# Substitutions at the interface of a minibinder and an octopus tetraphosphatase

A loop tyrosine of the target, contacted by side chains from two binder helices, is the most distinctive residue of this site. The target is bis(5'-nucleosyl)-tetraphosphatase [asymmetrical] from Octopus, and the binder is a 63-residue minibinder with three helices and a short C-terminal tail. All structures and binding outcomes here are computed predictions, and none is measured experimentally.

Target sequence: MTAQVAAAGLIVYRRLHSQIEYLLLKHSYGRKHWTPPKGHVDPGEKEFDTALRETYEEAGLDKTQMILDETFHIEIFYPVKDASKRVIYWLSQVKDPNVKVTLSSEHSDFKWCSLKEALDIVEFHNTRDIFNKATAHLEKKSA

Starting design: MTAKELIEKIVDYAVEVAIKARSKEYQKTADELLAKYKGNFTDEEYKELINRLWALYDAFHVQ

Each round modifies the template, meaning the best design so far. Target residues are labelled as such, and all others belong to the binder.

## Helix 3, the tail and flanking positions

Round 1 tests Gln27Arg + Asp58Ile. Gln27 in helix 2 rests against target Tyr29, while Asp58 in helix 3 forms a salt bridge with target Arg31 and touches target Phe124. The variant is predicted to roughly match the template, which is retained. Arg27 adds a salt bridge to target Glu106, and Ile58 lies against target Arg31, His33 and Phe124. Loss of the original salt bridge, and of the contacts between Asp31 and target Tyr29, may offset these gains.

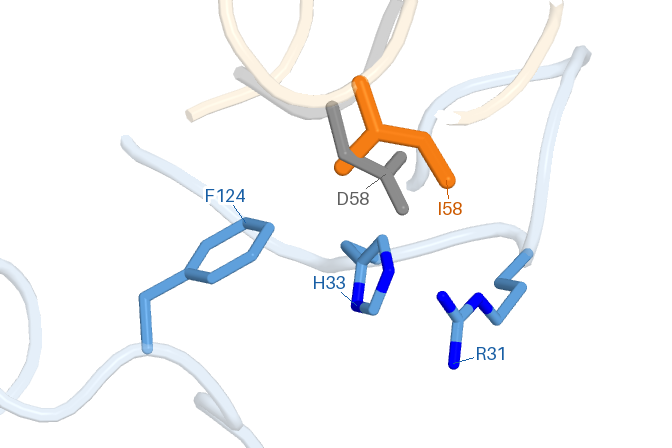
Asp58Ile is shown with the old side chain in gray, the new one in orange, and target Arg31, His33 and Phe124 in blue. In every panel, a dashed line is a polar contact in that particular model; the text goes by what most predictions agree on, which may be fewer bonds.

Round 2 tests Asp12Glu + Val62Leu. Asp12 in helix 1 grazes target Lys81. Val62 in the tail sits among target His27, His33 and Phe124, with a backbone hydrogen bond to target Lys38. The variant's modelled grip is far looser than before, and it is set aside. No reliable bound arrangement emerges. Leucine may be too long for this space, but its effect cannot be separated from that of Glu12.

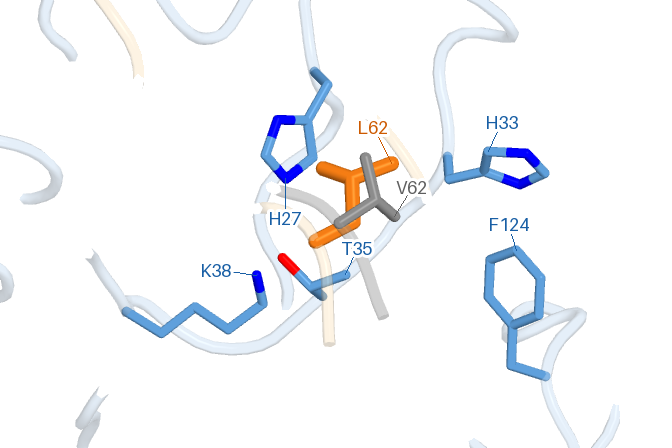
Val62Leu is shown with target His27, His33, Thr35, Lys38 and Phe124.

Round 3 tests Val62Ala alone, shortening the side chain that meets target His27, His33 and Phe124. It is expected to weaken the complex and is not adopted. Ala62 still touches both histidines but loses target Phe124 and the backbone bond to target Lys38. These losses, along with the separation of Asp31 from target Tyr29, plausibly outweigh new hydrogen bonds from Gln27 and Asp58.

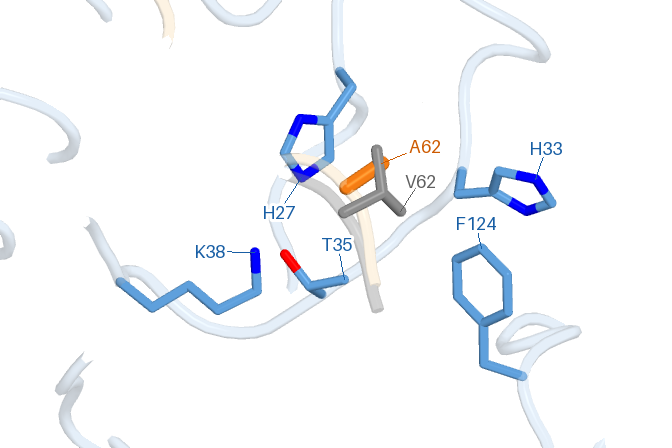
Val62Ala is shown with target His27, His33, Thr35, Lys38 and Phe124.

Round 4 tests Ala55Gln + Leu56Asn in helix 3, where the original residues only brush target Arg31 and Lys81, respectively. Predicted binding strength is far lower than for the template, which stays. The variant cannot be placed on the target with confidence. Asparagine suits helices less well than leucine and might unsettle helix 3, although neither substitution is tested alone.

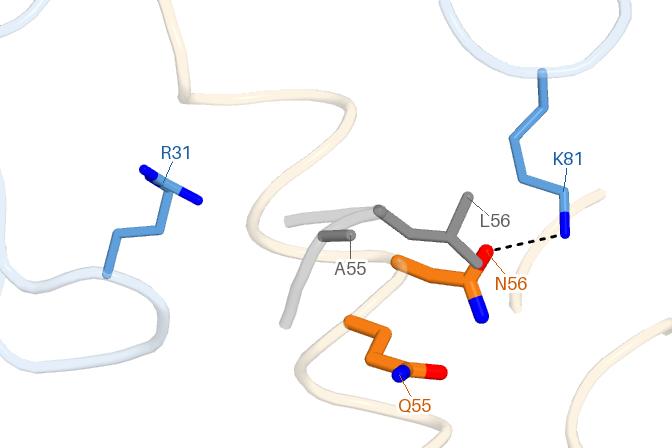
Ala55Gln + Leu56Asn is shown with target Arg31 and Lys81.

Round 5 tests Ser23Asn + Phe60Leu. Ser23 in helix 2 hydrogen-bonds to target Glu106. Phe60 in helix 3 covers target Val5, Val80 and Ala83, and its backbone bonds to target His40 and Lys85. In the prediction, the pair hurts binding severely and is discarded. No dependable complex is obtained. Leucine may fill the hydrophobic patch less fully than an aromatic ring, or asparagine may fail to reproduce the serine's hydrogen bond.

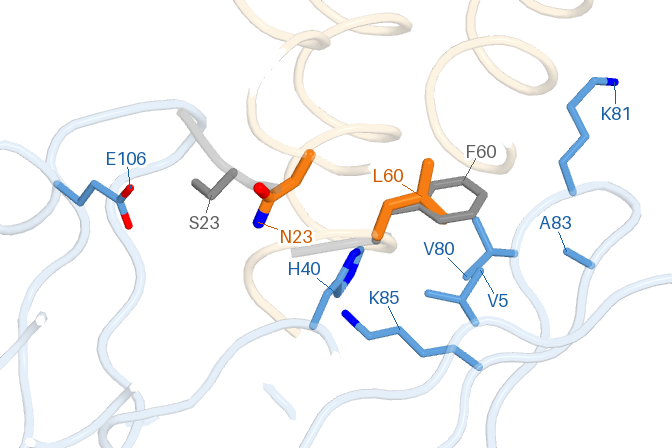
Ser23Asn + Phe60Leu is shown with target Val5, His40, Val80, Ala83, Lys85 and Glu106.

Round 6 tests Ala55Met + Val62Ala. Ala55 lies at the fringe of target Arg31, and Val62 contacts target His27, His33, Lys38 and Phe124. Applied to the template, the pair favors predicted binding, and the variant becomes the new template. Ala62 retains only target His27, and Met55 has no persistent target contact. Elsewhere, Ala30 meets target Tyr29, and Tyr57 settles against target His27 and Gly30. Comparison with round 3 shows that Met55 makes the difference when Ala62 is present. Its effect is presumably indirect, perhaps through the seating of the helices.

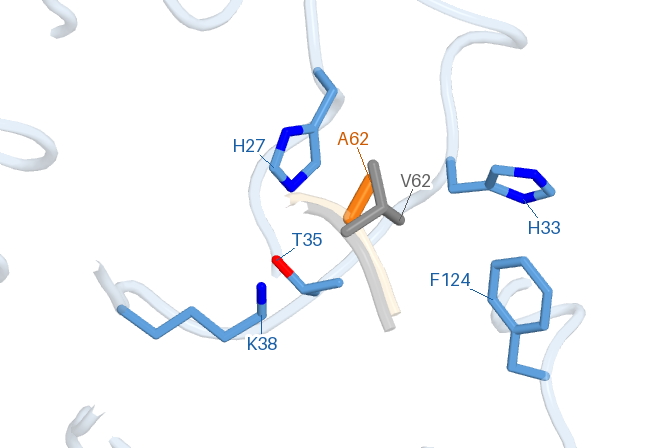
Val62Ala is shown beside target His27, His33, Thr35, Lys38 and Phe124.

## Helix 2 and the C-terminal residues

Round 7 tests Ala30Val, at a helix 2 position that now touches target Tyr29. The template is predicted to be much the better binder and is kept. Val30 makes no lasting target contact, and Asp31 loses its hold on target Tyr29, although Gln27 gains hydrogen bonds to target Tyr29 and Glu106. The branched side chain probably disturbs the close approach that a single methyl group allows.

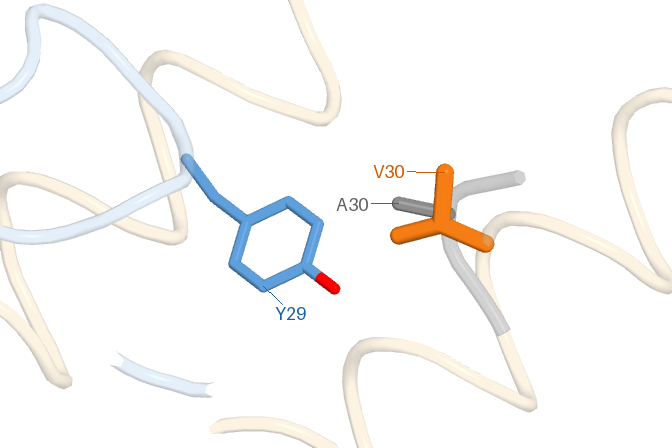
Ala30Val is shown with target Tyr29.

Round 8 tests Gln63Phe. The terminal glutamine lies against target Tyr78 and Phe124, with a backbone hydrogen bond to target Thr127. The computed grip is about as tight as before, so the template is unchanged. Phe63 preserves these contacts and adds target His33, while Ala30 parts from target Tyr29. The site appears to accept an aromatic ring without gaining from it.

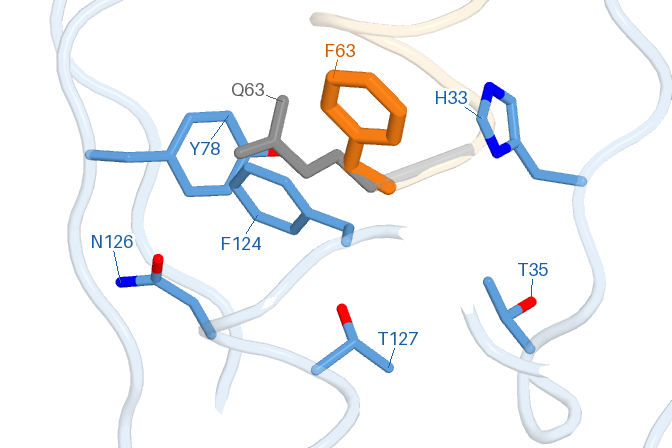
Gln63Phe is shown with target His33, Tyr78, Phe124 and Thr127.

Round 9 tests His61Phe + Ala62Val. His61, at the end of helix 3, leans on target His40 and bonds through its backbone to target Lys38, while Ala62 touches target His27. The pair is expected to weaken the complex greatly and is dropped. Phe61 keeps the histidine's contacts, and Val62 regains target His33, Lys38 and Phe124. However, Ala30 and Asp31 no longer press against target Tyr29, and Tyr57 loses its hydrogen bond to target His27. The added tail contacts may come at the expense of the fit around the tyrosine.

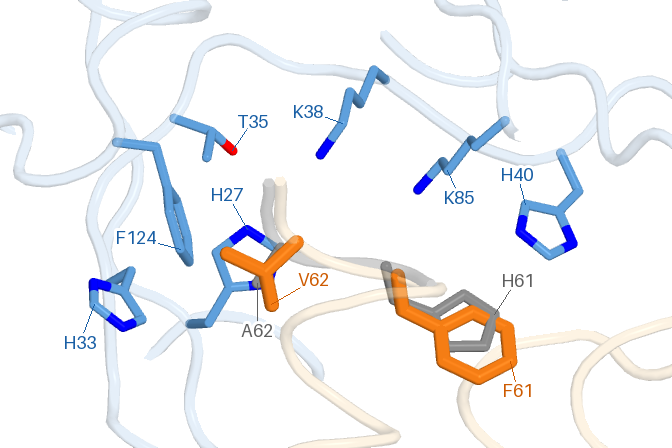
His61Phe + Ala62Val is shown with target His27, His33, Lys38, His40 and Phe124.

Round 10 tests His61Tyr alone, replacing the imidazole ring next to target His40. Predicted binding strength is higher than for the template, and Tyr61 is carried forward. It keeps the contacts with target His40 and Lys38, while Asp58 gains packing against target Arg31. A larger ring with a polar tip may suit this polar neighborhood, but the contacts do not clearly explain the gain.

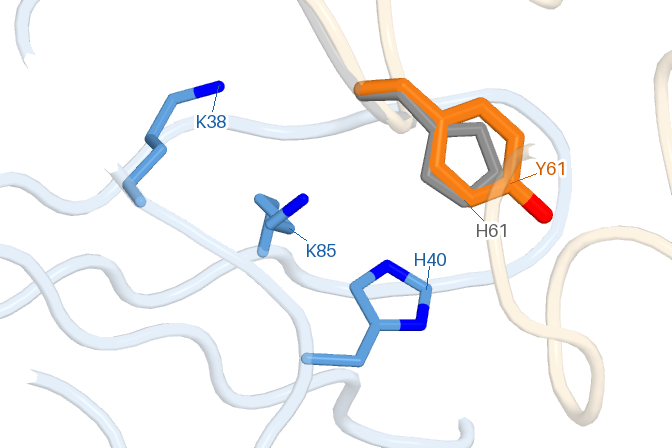
His61Tyr is shown with target Lys38, His40 and Lys85.

Round 11 tests Ala62Val alone, enlarging the residue beside target His27. In the prediction, it hurts binding severely, and Ala62 stays. No credible bound structure results. Valine is preferred to alanine in the starting design, so size alone cannot be the explanation. Met55 and Tyr61 may seat the tail in a way that leaves less room for branching.

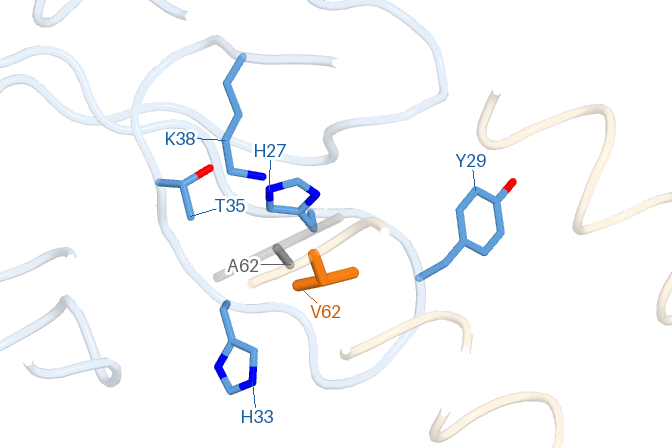
Ala62Val is shown with target His27, Tyr29, His33, Thr35 and Lys38.

Round 12 tests Gln27Glu, which puts a negative charge on a side chain lying against target Tyr29. Applied to the template, it strongly disfavors predicted binding and is rejected. Glu27 still touches the tyrosine but sits close to target Glu106. Ala30 loses its contact with target Tyr29, and Asp31 loses its hydrogen bond to it. Repulsion between the glutamates is a likely cause, consistent with the tolerance of Arg27 within the round 1 pair.

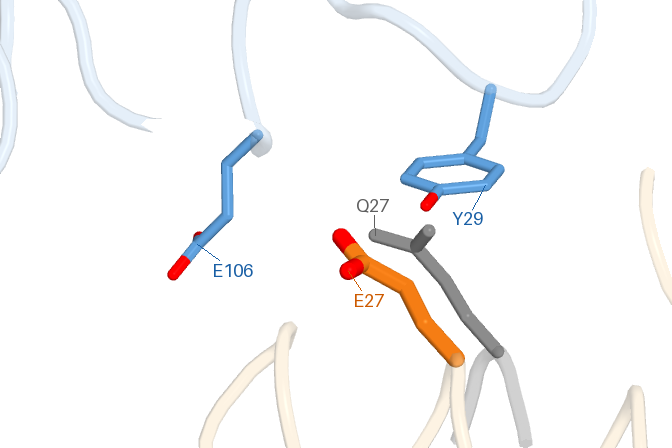
Gln27Glu is shown with target Tyr29 and Glu106.

Round 13 tests Phe60Met + Ala62Pro. In this template, Phe60 covers target Val5 and Val80, and Ala62 meets target His27. The template is predicted to remain by far the better binder and is retained. The variant has no well-defined position on the target. Methionine lacks a flat aromatic face, and proline restricts the backbone and removes its amide hydrogen, so either could be responsible.

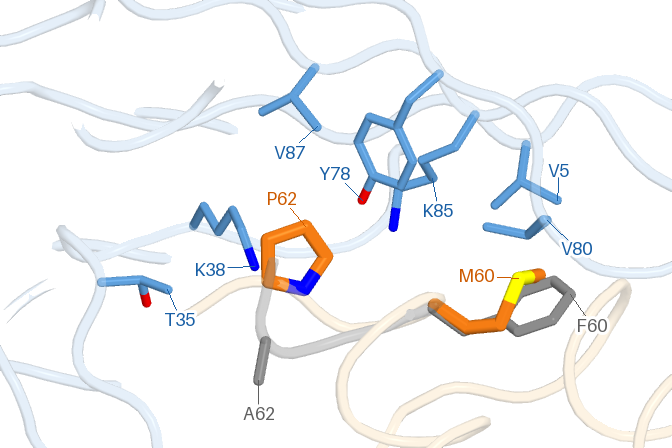
The Phe60Met + Ala62Pro variant is overlaid on the earlier design's pose, with target Val5, Thr35, Lys38, Tyr78, Val80 and Lys85.

Round 14 tests Asp31Val in helix 2, where the aspartate both touches and hydrogen-bonds to target Tyr29. The modelled grip is far looser than before, and Asp31 stays. The complex is too uncertain for contacts to be assigned. A valine side chain cannot form the hydrogen bond, which suggests that the tyrosine needs a polar partner here.

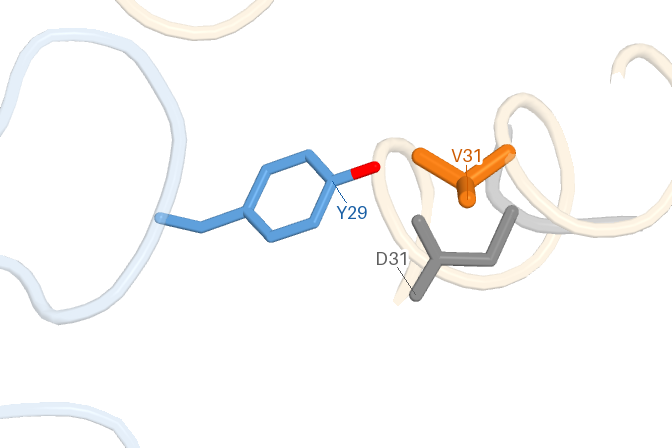
The Asp31Val variant is overlaid on the earlier design's pose, with target Tyr29.

## Helix 1, the following loop, helix 2 and the tail

Round 15 tests Val15Phe + Ala21Gly. Val15 in helix 1 contacts target Lys81 and Asp82, and the backbone of loop residue Ala21 hydrogen-bonds to target His40. The pair is expected to strengthen the complex, and both substitutions enter the template. Phe15 extends the contact to target Ala83, whereas Gly21 only skims target His40 and Arg22 loses its salt bridge with target Glu57. Broader coverage by the ring could explain the gain, as could greater backbone freedom at the glycine, and the two are not tested separately.

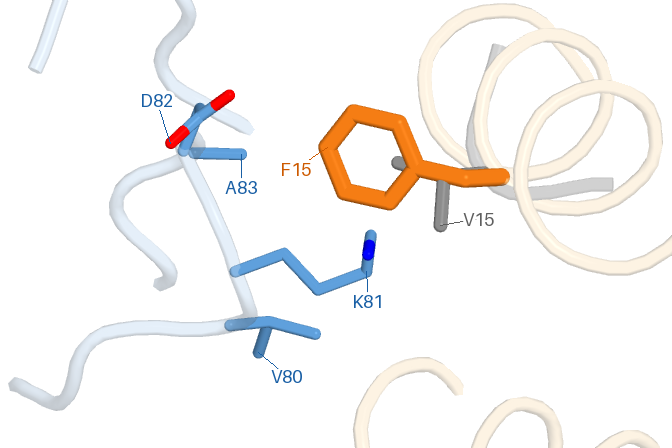
Val15Phe is shown with target Val80, Lys81, Asp82 and Ala83.

Round 16 tests Tyr26Trp + Ala62Thr. Tyr26 in helix 2 makes marginal contact with target Tyr29, and Ala62 touches target His27. Predicted binding strength is far lower than for the template, which stands. No trustworthy binding mode is found. Threonine branches like valine and may repeat the effect seen in round 11, though the bulky tryptophan could also contribute.

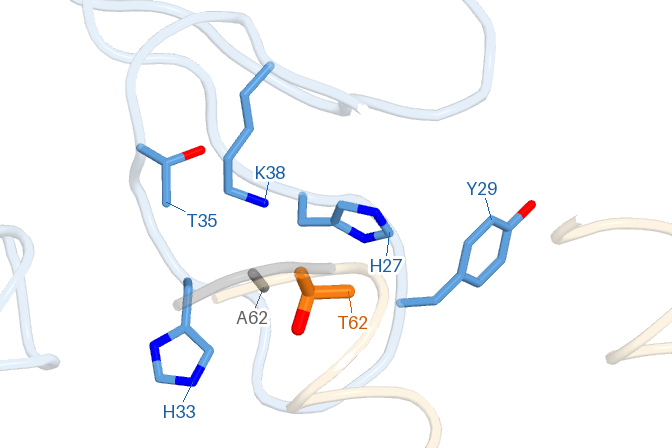
Ala62Thr is shown with target His27, Tyr29, His33, Thr35 and Lys38.

## The complete interface

The best design overall is the round 15 variant, which carries Val15Phe + Ala21Gly + Ala55Met + His61Tyr + Val62Ala. It is predicted to bind far better than the starting design, and its interface is modelled with confidence.

Final design: MTAKELIEKIVDYAFEVAIKGRSKEYQKTADELLAKYKGNFTDEEYKELINRLWMLYDAFYAQ

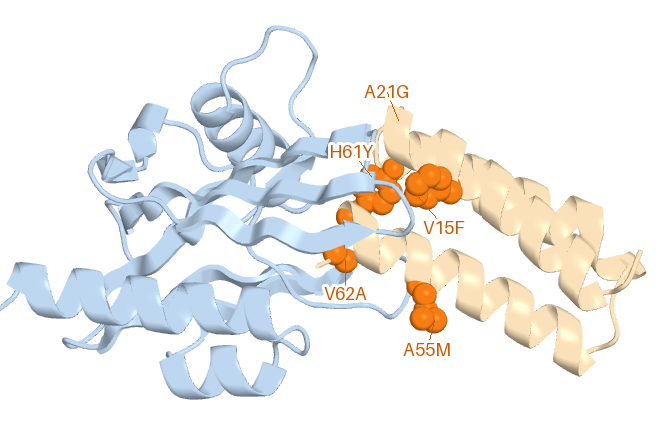
The final complex is shown with the target in pale blue, the binder in pale orange, and side chains that differ from the start as orange spheres.

The predictions favor a binder that closely surrounds target Tyr29, using a small Ala30, a hydrogen-bonding Asp31 and an uncharged Gln27, alongside the aromatic Trp54 and Tyr57, which are never varied. Valine at position 30 or 31 is disfavored, as is a negative charge at position 27 near target Glu106. On the neighboring surface, the favored design places Phe60 over target Val5 and Val80 and Phe15 along target Lys81 to Ala83. It also has Gly21, Ser23 and Leu56, although the evidence for all five positions comes from paired substitutions.

Near the C terminus, the predictions favor tyrosine at position 61 and the combination of Met55 with a small Ala62, while position 63 accepts glutamine or phenylalanine. Once Met55 and Tyr61 are present, larger or branched residues at position 62 are best avoided. Additional local contacts bring no predicted benefit in the rounds where the fit around target Tyr29 loosens.